# A nanobody against a DnaA C-terminal domain-containing protein

The target is a chromosomal replication initiator DnaA C-terminal domain-containing protein from a candidate division WWE3 bacterium.

Target sequence: MITTKIPYNRKVGLNICNNFLKLIDKNNITYLDLVFKTNEREAIGRRILIIIFLLEEYSIEGIVGKLKCGKSTVSIIKKDLSLYKGSREDLLTFLAKVYYEQFGKRKTLQTGGSRTISGTKQLFGLGNHNSDDNKPVPMYRI

Starting nanobody (both chains are numbered sequentially): QVQLVESGGGLVQAEGSLRLSCLVSGDVNGFLFLGWYRQAPGKQREFVARIAMDGSIDYADSVRGRFTISKDNSKKTLYLQMGSLQPEDTAVYYCRLLARGLYWGQGTQVTVSS

Here is the predicted structure of the unmutated complex.
Amino acid sequence: MITTKIPYNRKVGLNICNNFLKLIDKNNITYLDLVFKTNEREAIGRRILIIIFLLEEYSIEGIVGKLKCGKSTVSIIKKDLSLYKGSREDLLTFLAKVYYEQFGKRKTLQTGGSRTISGTKQLFGLGNHNSDDNKPVPMYRI
Amino acid sequence: QVQLVESGGGLVQAEGSLRLSCLVSGDVNGFLFLGWYRQAPGKQREFVARIAMDGSIDYADSVRGRFTISKDNSKKTLYLQMGSLQPEDTAVYYCRLLARGLYWGQGTQVTVSS
């Protein structure tokens, strides 16, 4: 019964994962492709969106409709969020950056032809593309 | 820098109407949610109405049918048309923008007398 090596348990595994995530930057981001499967990353992205909509006080049914996810999945995440002890506003502000980078800063729509749109104009729906700025954009389509 | 400036608050009789405005200025590149919240004395801030980036609109149950949220893109202004006002609508009303960051206005007082 002589052990000489790494004492592995669930907590060690979680800490290794957290340490890996702290070290990731633009120079080594491709290591995610080896460490996380594609479906694991997709699940993380979907969970982030669910958390954002829950913090925005959307109903479970509303979120299921918007994200085409299971009701039980949203319910489980809502329970996990109810146990979260940190600032919900800080959490929302942080997670929303990811959502904003995917959807929020994109320009949509032009009026009567192509238009270039500055930041404030983009907020209110004037774009430099051939799409209609007033059309709904599927928030779950990626 | 992003700034939100509310206006249009005031004193109004019960069953009256009021329109709030929120001017959005500064370097903003899109939004996720743009809306109104309110805080009555001694209570927590509560959701009133929101326009999401996909154009969908949501209202709190307490104001549905009485309040209308809208925006005017050319004026960069968000509106809240409040009708059938009751004393329980008395609160400070805040404009809120969630974009790359979370921004709040200073608030505008609405007082509904009976």

All structures and binding effects here are computed, and none has been tested experimentally.

## The binder around target E56, Y58 and K66

The first mutant is F33S+R50V+D58Y. In CDR1, binder F33 rests against target F53, E56, Y58 and Y99. In CDR2, R50 makes a salt bridge and a hydrogen bond with target E56, while D58 grazes target Y58. The mutant is predicted to bind more weakly, so the start remains the working design. No reliable pose emerges, but losing both an aromatic ring and a partner for E56 is a plausible cause.

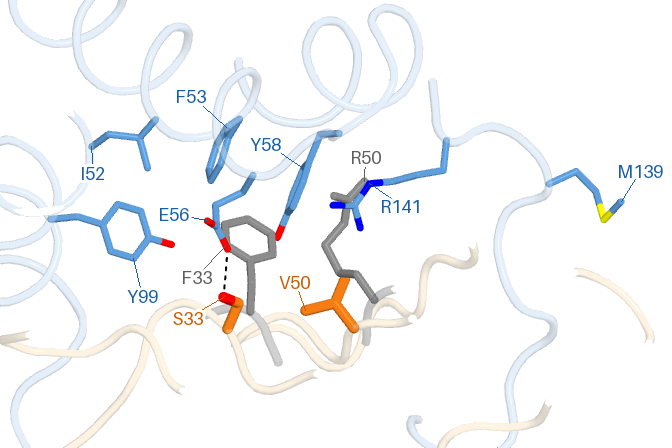
F33S and R50V near target F53, E56, Y58 and Y99, with old side chains gray, new ones orange and target residues blue. Each close-up shows one of several predicted models, with close polar atoms joined by dashes; the description keeps to bonds found in a majority of the models.

S56M lengthens a CDR2 serine that only brushes target K66. Predicted affinity is about the same, and the change is set aside. Although the pose shifts, methionine makes equally faint contact.

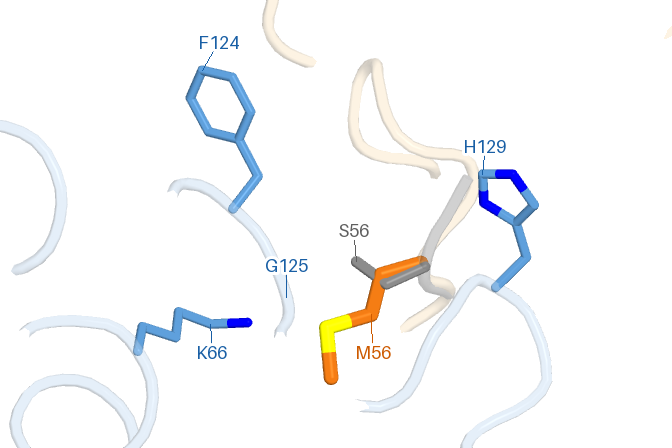
S56M near target K66, with the old binder laid onto the new pose.

## Binder L32 and the target helix carrying Y100

L32Q+L98Y+R100Y spans CDR1 and CDR3. Binder L32 lies against target A96, Y99 and Y100, and L98 against target L92 and A96. Binder R100 touches target Y100 and pairs with E101. Predicted affinity decreases sharply, and the mutant is dropped. The complex cannot be modeled with confidence; added polarity, added bulk or the lost charge could each contribute.

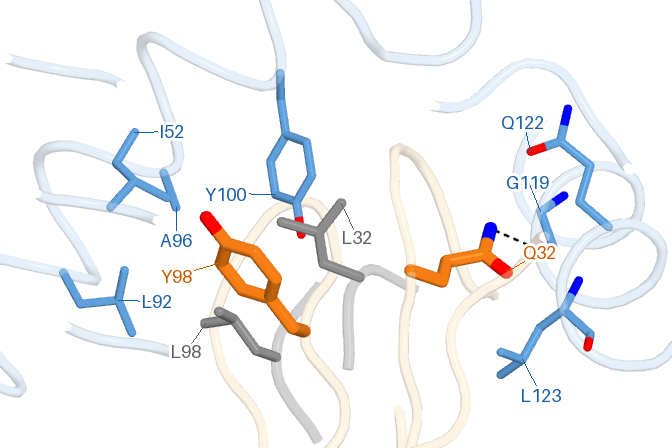
L98Y and L32Q near target L92, A96 and Y100.

L32F puts a ring in place of that same leucine on target A96, Y99 and Y100. Predicted binding is essentially unchanged, so leucine stays. In a shifted pose, the ring reaches target L49 and I52 but leaves Y100. Binder Y37 gains a hydrogen bond to target E56 while R50 loses one, suggesting that gains and losses cancel.

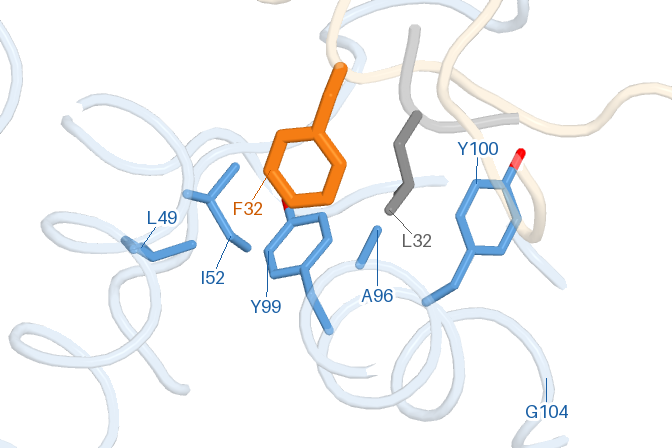
L32F among target L49, I52, A96, Y99 and Y100.

## CDR2, CDR1 and binder R96

R50N+M53F+S56M alters three CDR2 positions: R50 paired with target E56, M53 against target F103, and S56 at the edge of target K66. This mutant is predicted to bind more tightly and becomes the working design.

Binder N50 hydrogen-bonds to the side chain and backbone of target E56, and binder F53 touches target F103 and M139. M56 now lies against target F53, Y58, G62 and K66, and the backbones of binder A52 and M56 bond to target Y58. Since S56M alone made little difference, its new fit probably depends on the accompanying changes and the shifted pose.

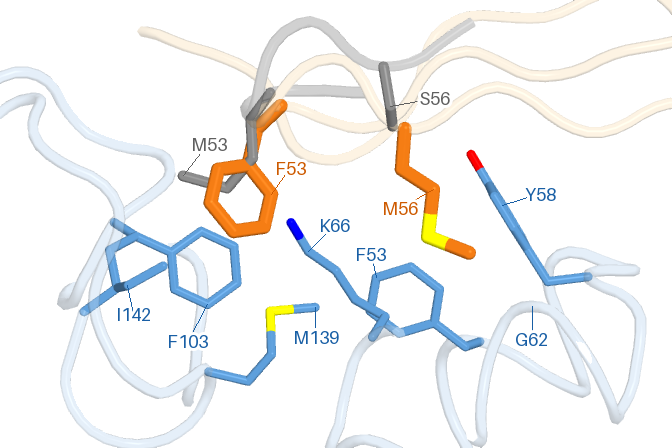
M53F and S56M near target F53, Y58, G62, K66, F103 and M139.

In G30H+D58N+R96I, the binder's G30 skims target Y100, G104 and Q122. Its D58 touches target Y58 and hydrogen-bonds to S59, and its R96, in CDR3, forms a salt bridge with target E56. The combination is predicted to impair binding severely and is discarded. No dependable pose is found. With R50 already gone, removing R96 leaves target E56 without a salt bridge, a possible cause that this mutant cannot isolate.

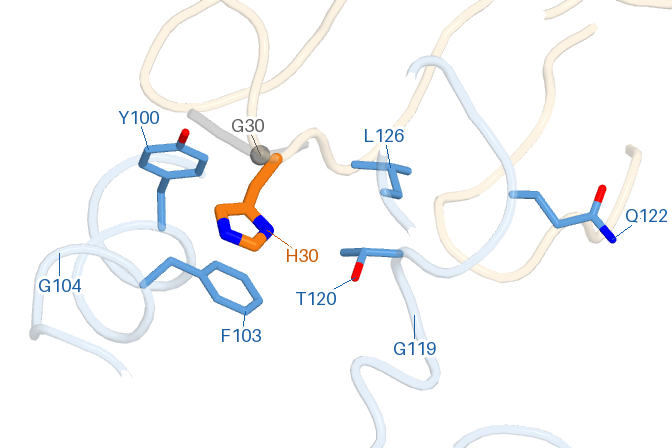
G30H near target Y100, F103, G104 and Q122.

Next comes N29R+G30F+F53Y+D58S. Binder N29 has a backbone hydrogen bond to target Y100, and G30 has only glancing contacts. Binder F53 touches target F103 and M139, and D58 bonds to target S59. Predicted affinity increases, and all four changes enter the working design.

Binder F30 settles against target Y100, F103 and G125, while R29 makes only light contact around target L123. Binder Y53 hydrogen-bonds to target Y99, and S58 to the backbone of target E57. Covering aromatic surface with a ring where glycine offered no side chain is an attractive explanation, though credit belongs to the set.

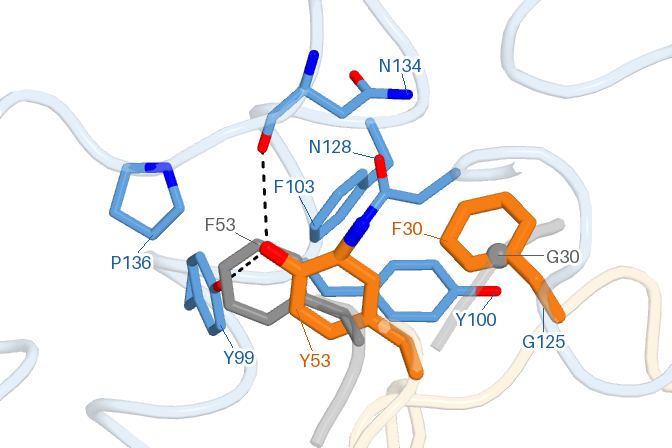
F53Y and G30F near target Y99, Y100, F103 and G125.

R29F+L34I+Y53F replaces the lightly engaged R29, the CDR1 leucine against target F124, and the tyrosine bonded to target Y99. Predicted affinity holds roughly level, leaving the working design as it is. Binder F29 remains peripheral, I34 only brushes target F124, and binder F53 retains contact with target Y99 and F103. The tyrosine's hydrogen bond appears dispensable, unless another change compensates.

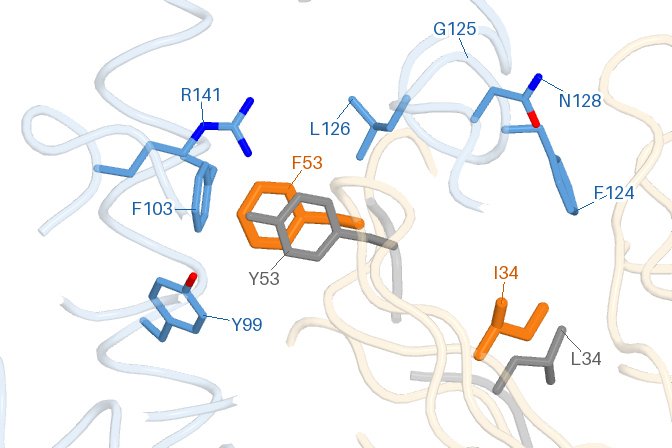
Y53F and L34I near target Y99, F103 and F124.

## CDR3

G101T adds a side chain to a binder position with no persistent target contact. It has no appreciable effect on predicted binding and is not kept. Threonine does not engage the target either, which probably explains the indifference.

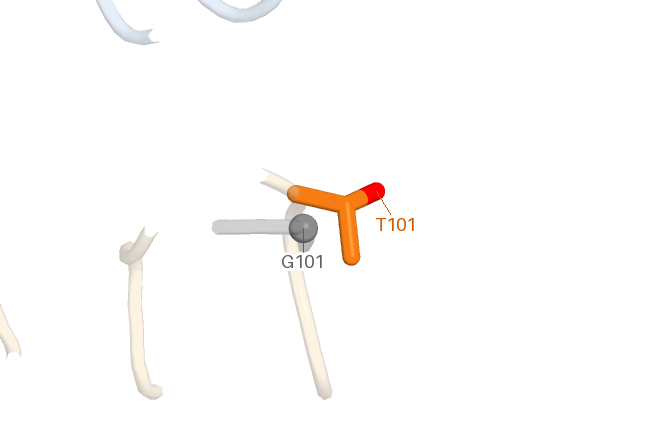
G101T, with no target residue close enough to be drawn.

R96N changes only the arginine that pairs with target E56. The mutant is predicted to bind far more weakly, so arginine stays. The model gives no trustworthy pose. Asparagine is shorter and neutral, and together with the earlier mutant containing R96I, this points to a need for a long, positive side chain.

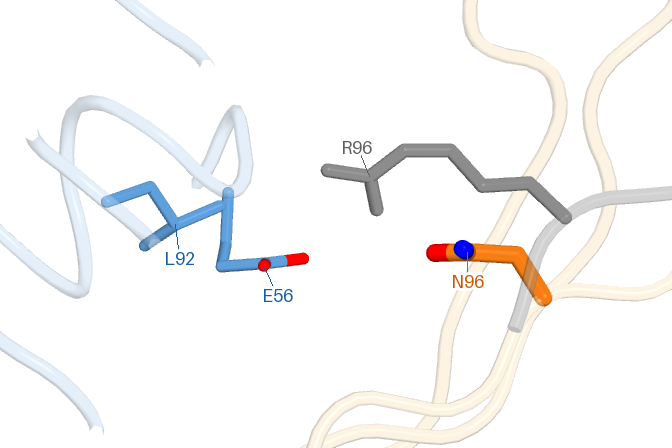
R96N near target E56 and L92.

## The aromatic surface around target F103

Y53R replaces the binder tyrosine that touches target Y99 and F103 and hydrogen-bonds to Y99. Predicted affinity is higher, and R53 joins the working design. The pose shifts, and arginine keeps only the F103 contact. Arginine can lie favorably against an aromatic ring, but the contacts do not clearly explain the gain.

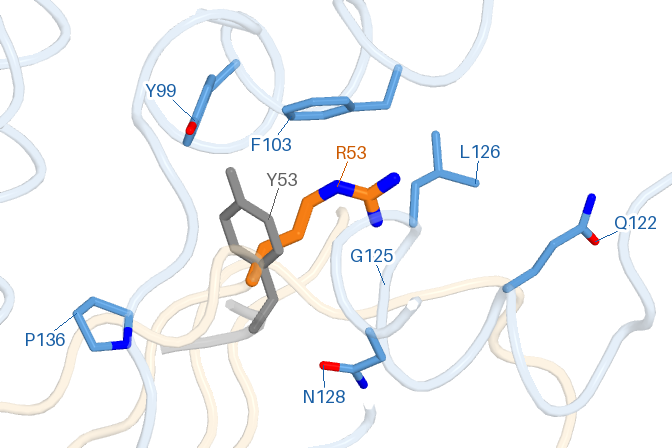
Y53R near target Y99 and F103.

L32R makes the same kind of substitution at the binder leucine nestled among target A96, Y99, Y100 and F103. It is predicted to impair binding greatly and is not retained. Arginine still touches the aromatic residues but loses A96. As the pose moves, binder F31, R53 and A99 lose contact with target F124, F103 and Y100, respectively. Since phenylalanine was tolerated earlier, charge in a nonpolar site seems a likelier problem than size alone.

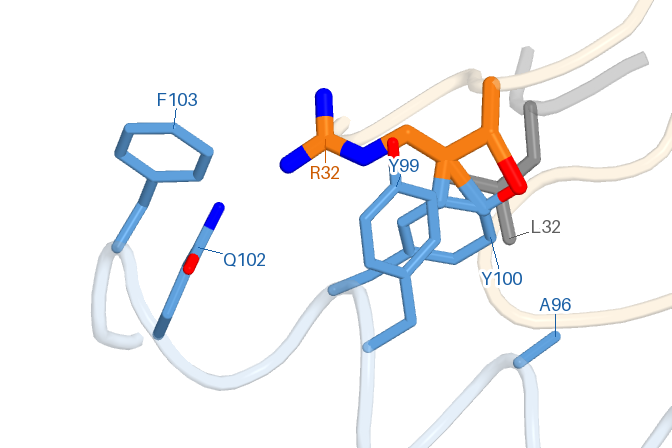
L32R among target A96, Y99, Y100 and F103.

## Contacts with target L123 and the E56 to K66 stretch

V28Y+N50W+S58I enlarges three binder residues. V28 in CDR1 touches target L123, N50 hydrogen-bonds to target E56, and S58 bonds to the backbone of target E57. Predicted affinity is much lower, and the working design stands. The binder cannot be placed reliably; crowding and lost hydrogen bonds are both reasonable suspects.

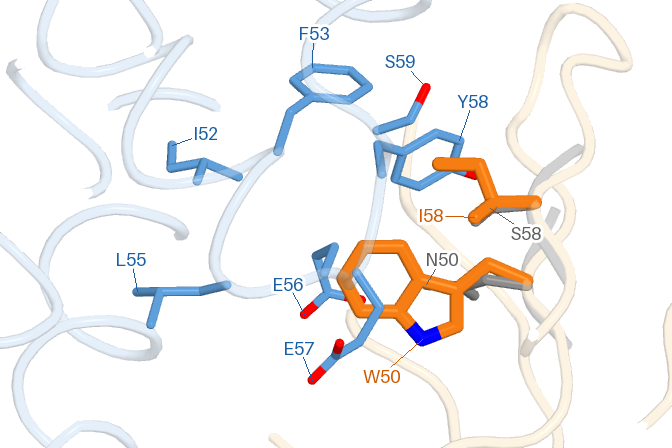
N50W and S58I near target E56, E57 and Y58, with the mutant laid onto the earlier design's pose.

In R29I+A52P+S58M+L98V, binder R29 has a backbone bond to target L123 in the current pose, and A52 has one to target Y58. Binder S58 bonds to target E57, and L98 touches target L92 and A96. Predicted affinity decreases steeply, and none of the changes is kept. Again the pose is uncertain. Proline lacks a backbone NH and restricts the loop, so it may disturb the pairing with Y58, though the other changes could matter as much.

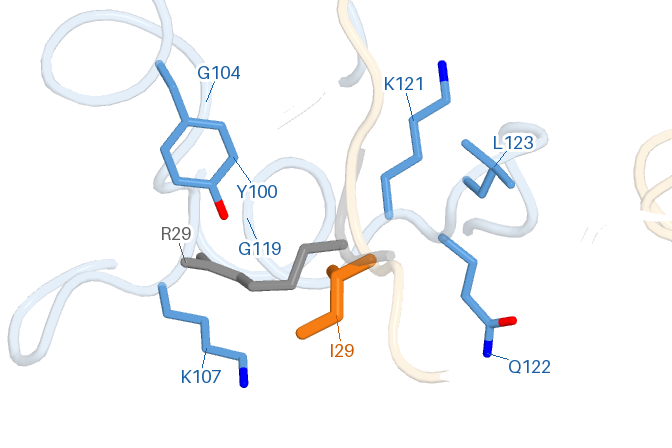
R29I near target Q122 and L123.

F31Y+D54S+L98I touches all three CDRs. Binder F31 lies against target L123 and F124, with a backbone bond to L123. D54 forms a salt bridge with target K66, and L98 meets target L92 and A96. The mutant is predicted to bind more weakly and is set aside. In the shifted pose, neither Y31 nor S54 holds a lasting contact, and I98 trades target A96 for E56. Releasing both the hydrophobic contact and the salt bridge probably contributes.

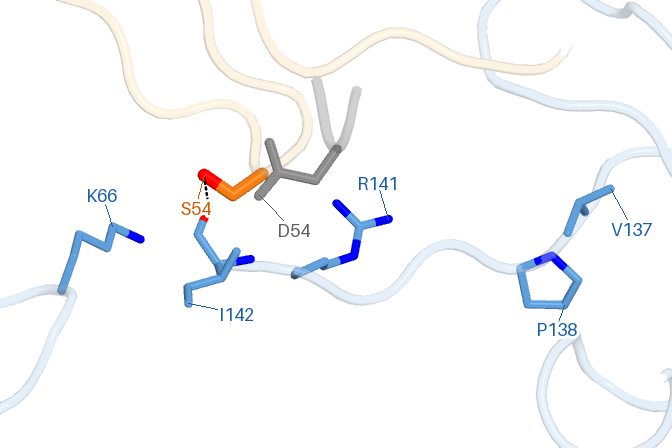
D54S near target K66.

## What this target wants from a binder

The best design carries N29R+G30F+R50N+M53R+S56M+D58S. It has a confidently modeled interface and is predicted to bind much more tightly than the start.

Final sequence: QVQLVESGGGLVQAEGSLRLSCLVSGDVRFFLFLGWYRQAPGKQREFVANIARDGMISYADSVRGRFTISKDNSKKTLYLQMGSLQPEDTAVYYCRLLARGLYWGQGTQVTVSS

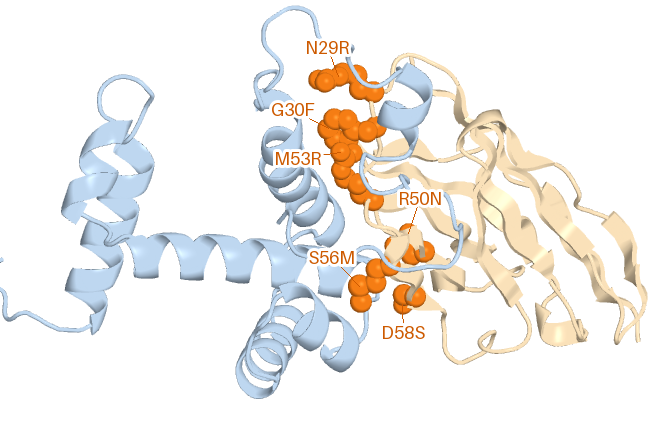
The final complex, with the target pale blue, the binder pale orange and side chains that differ from the start as orange spheres.

The predictions favor nonpolar cover for target L92, A96, Y99, Y100 and F103, supplied by binder F30, L32 and L98, with R53 against F103. Target L123 and F124 meet binder V28, F31, L34 and nearby framework residues, while binder F33 covers target I52, F53 and Y58.

Around target E56 to Y58, they favor arginine at binder 96, compact hydrogen-bonding side chains at 50 and 58, and backbone bonds from A52 and M56. Binder D54 and R100 complement target K66 and E101, although neither is varied alone.

The clearest things to avoid, according to the models, are losing the charge at binder 96 and introducing one at 32. Bulky groups at 50 and 58 and proline at 52 are also suspect, but only on the evidence of combined changes.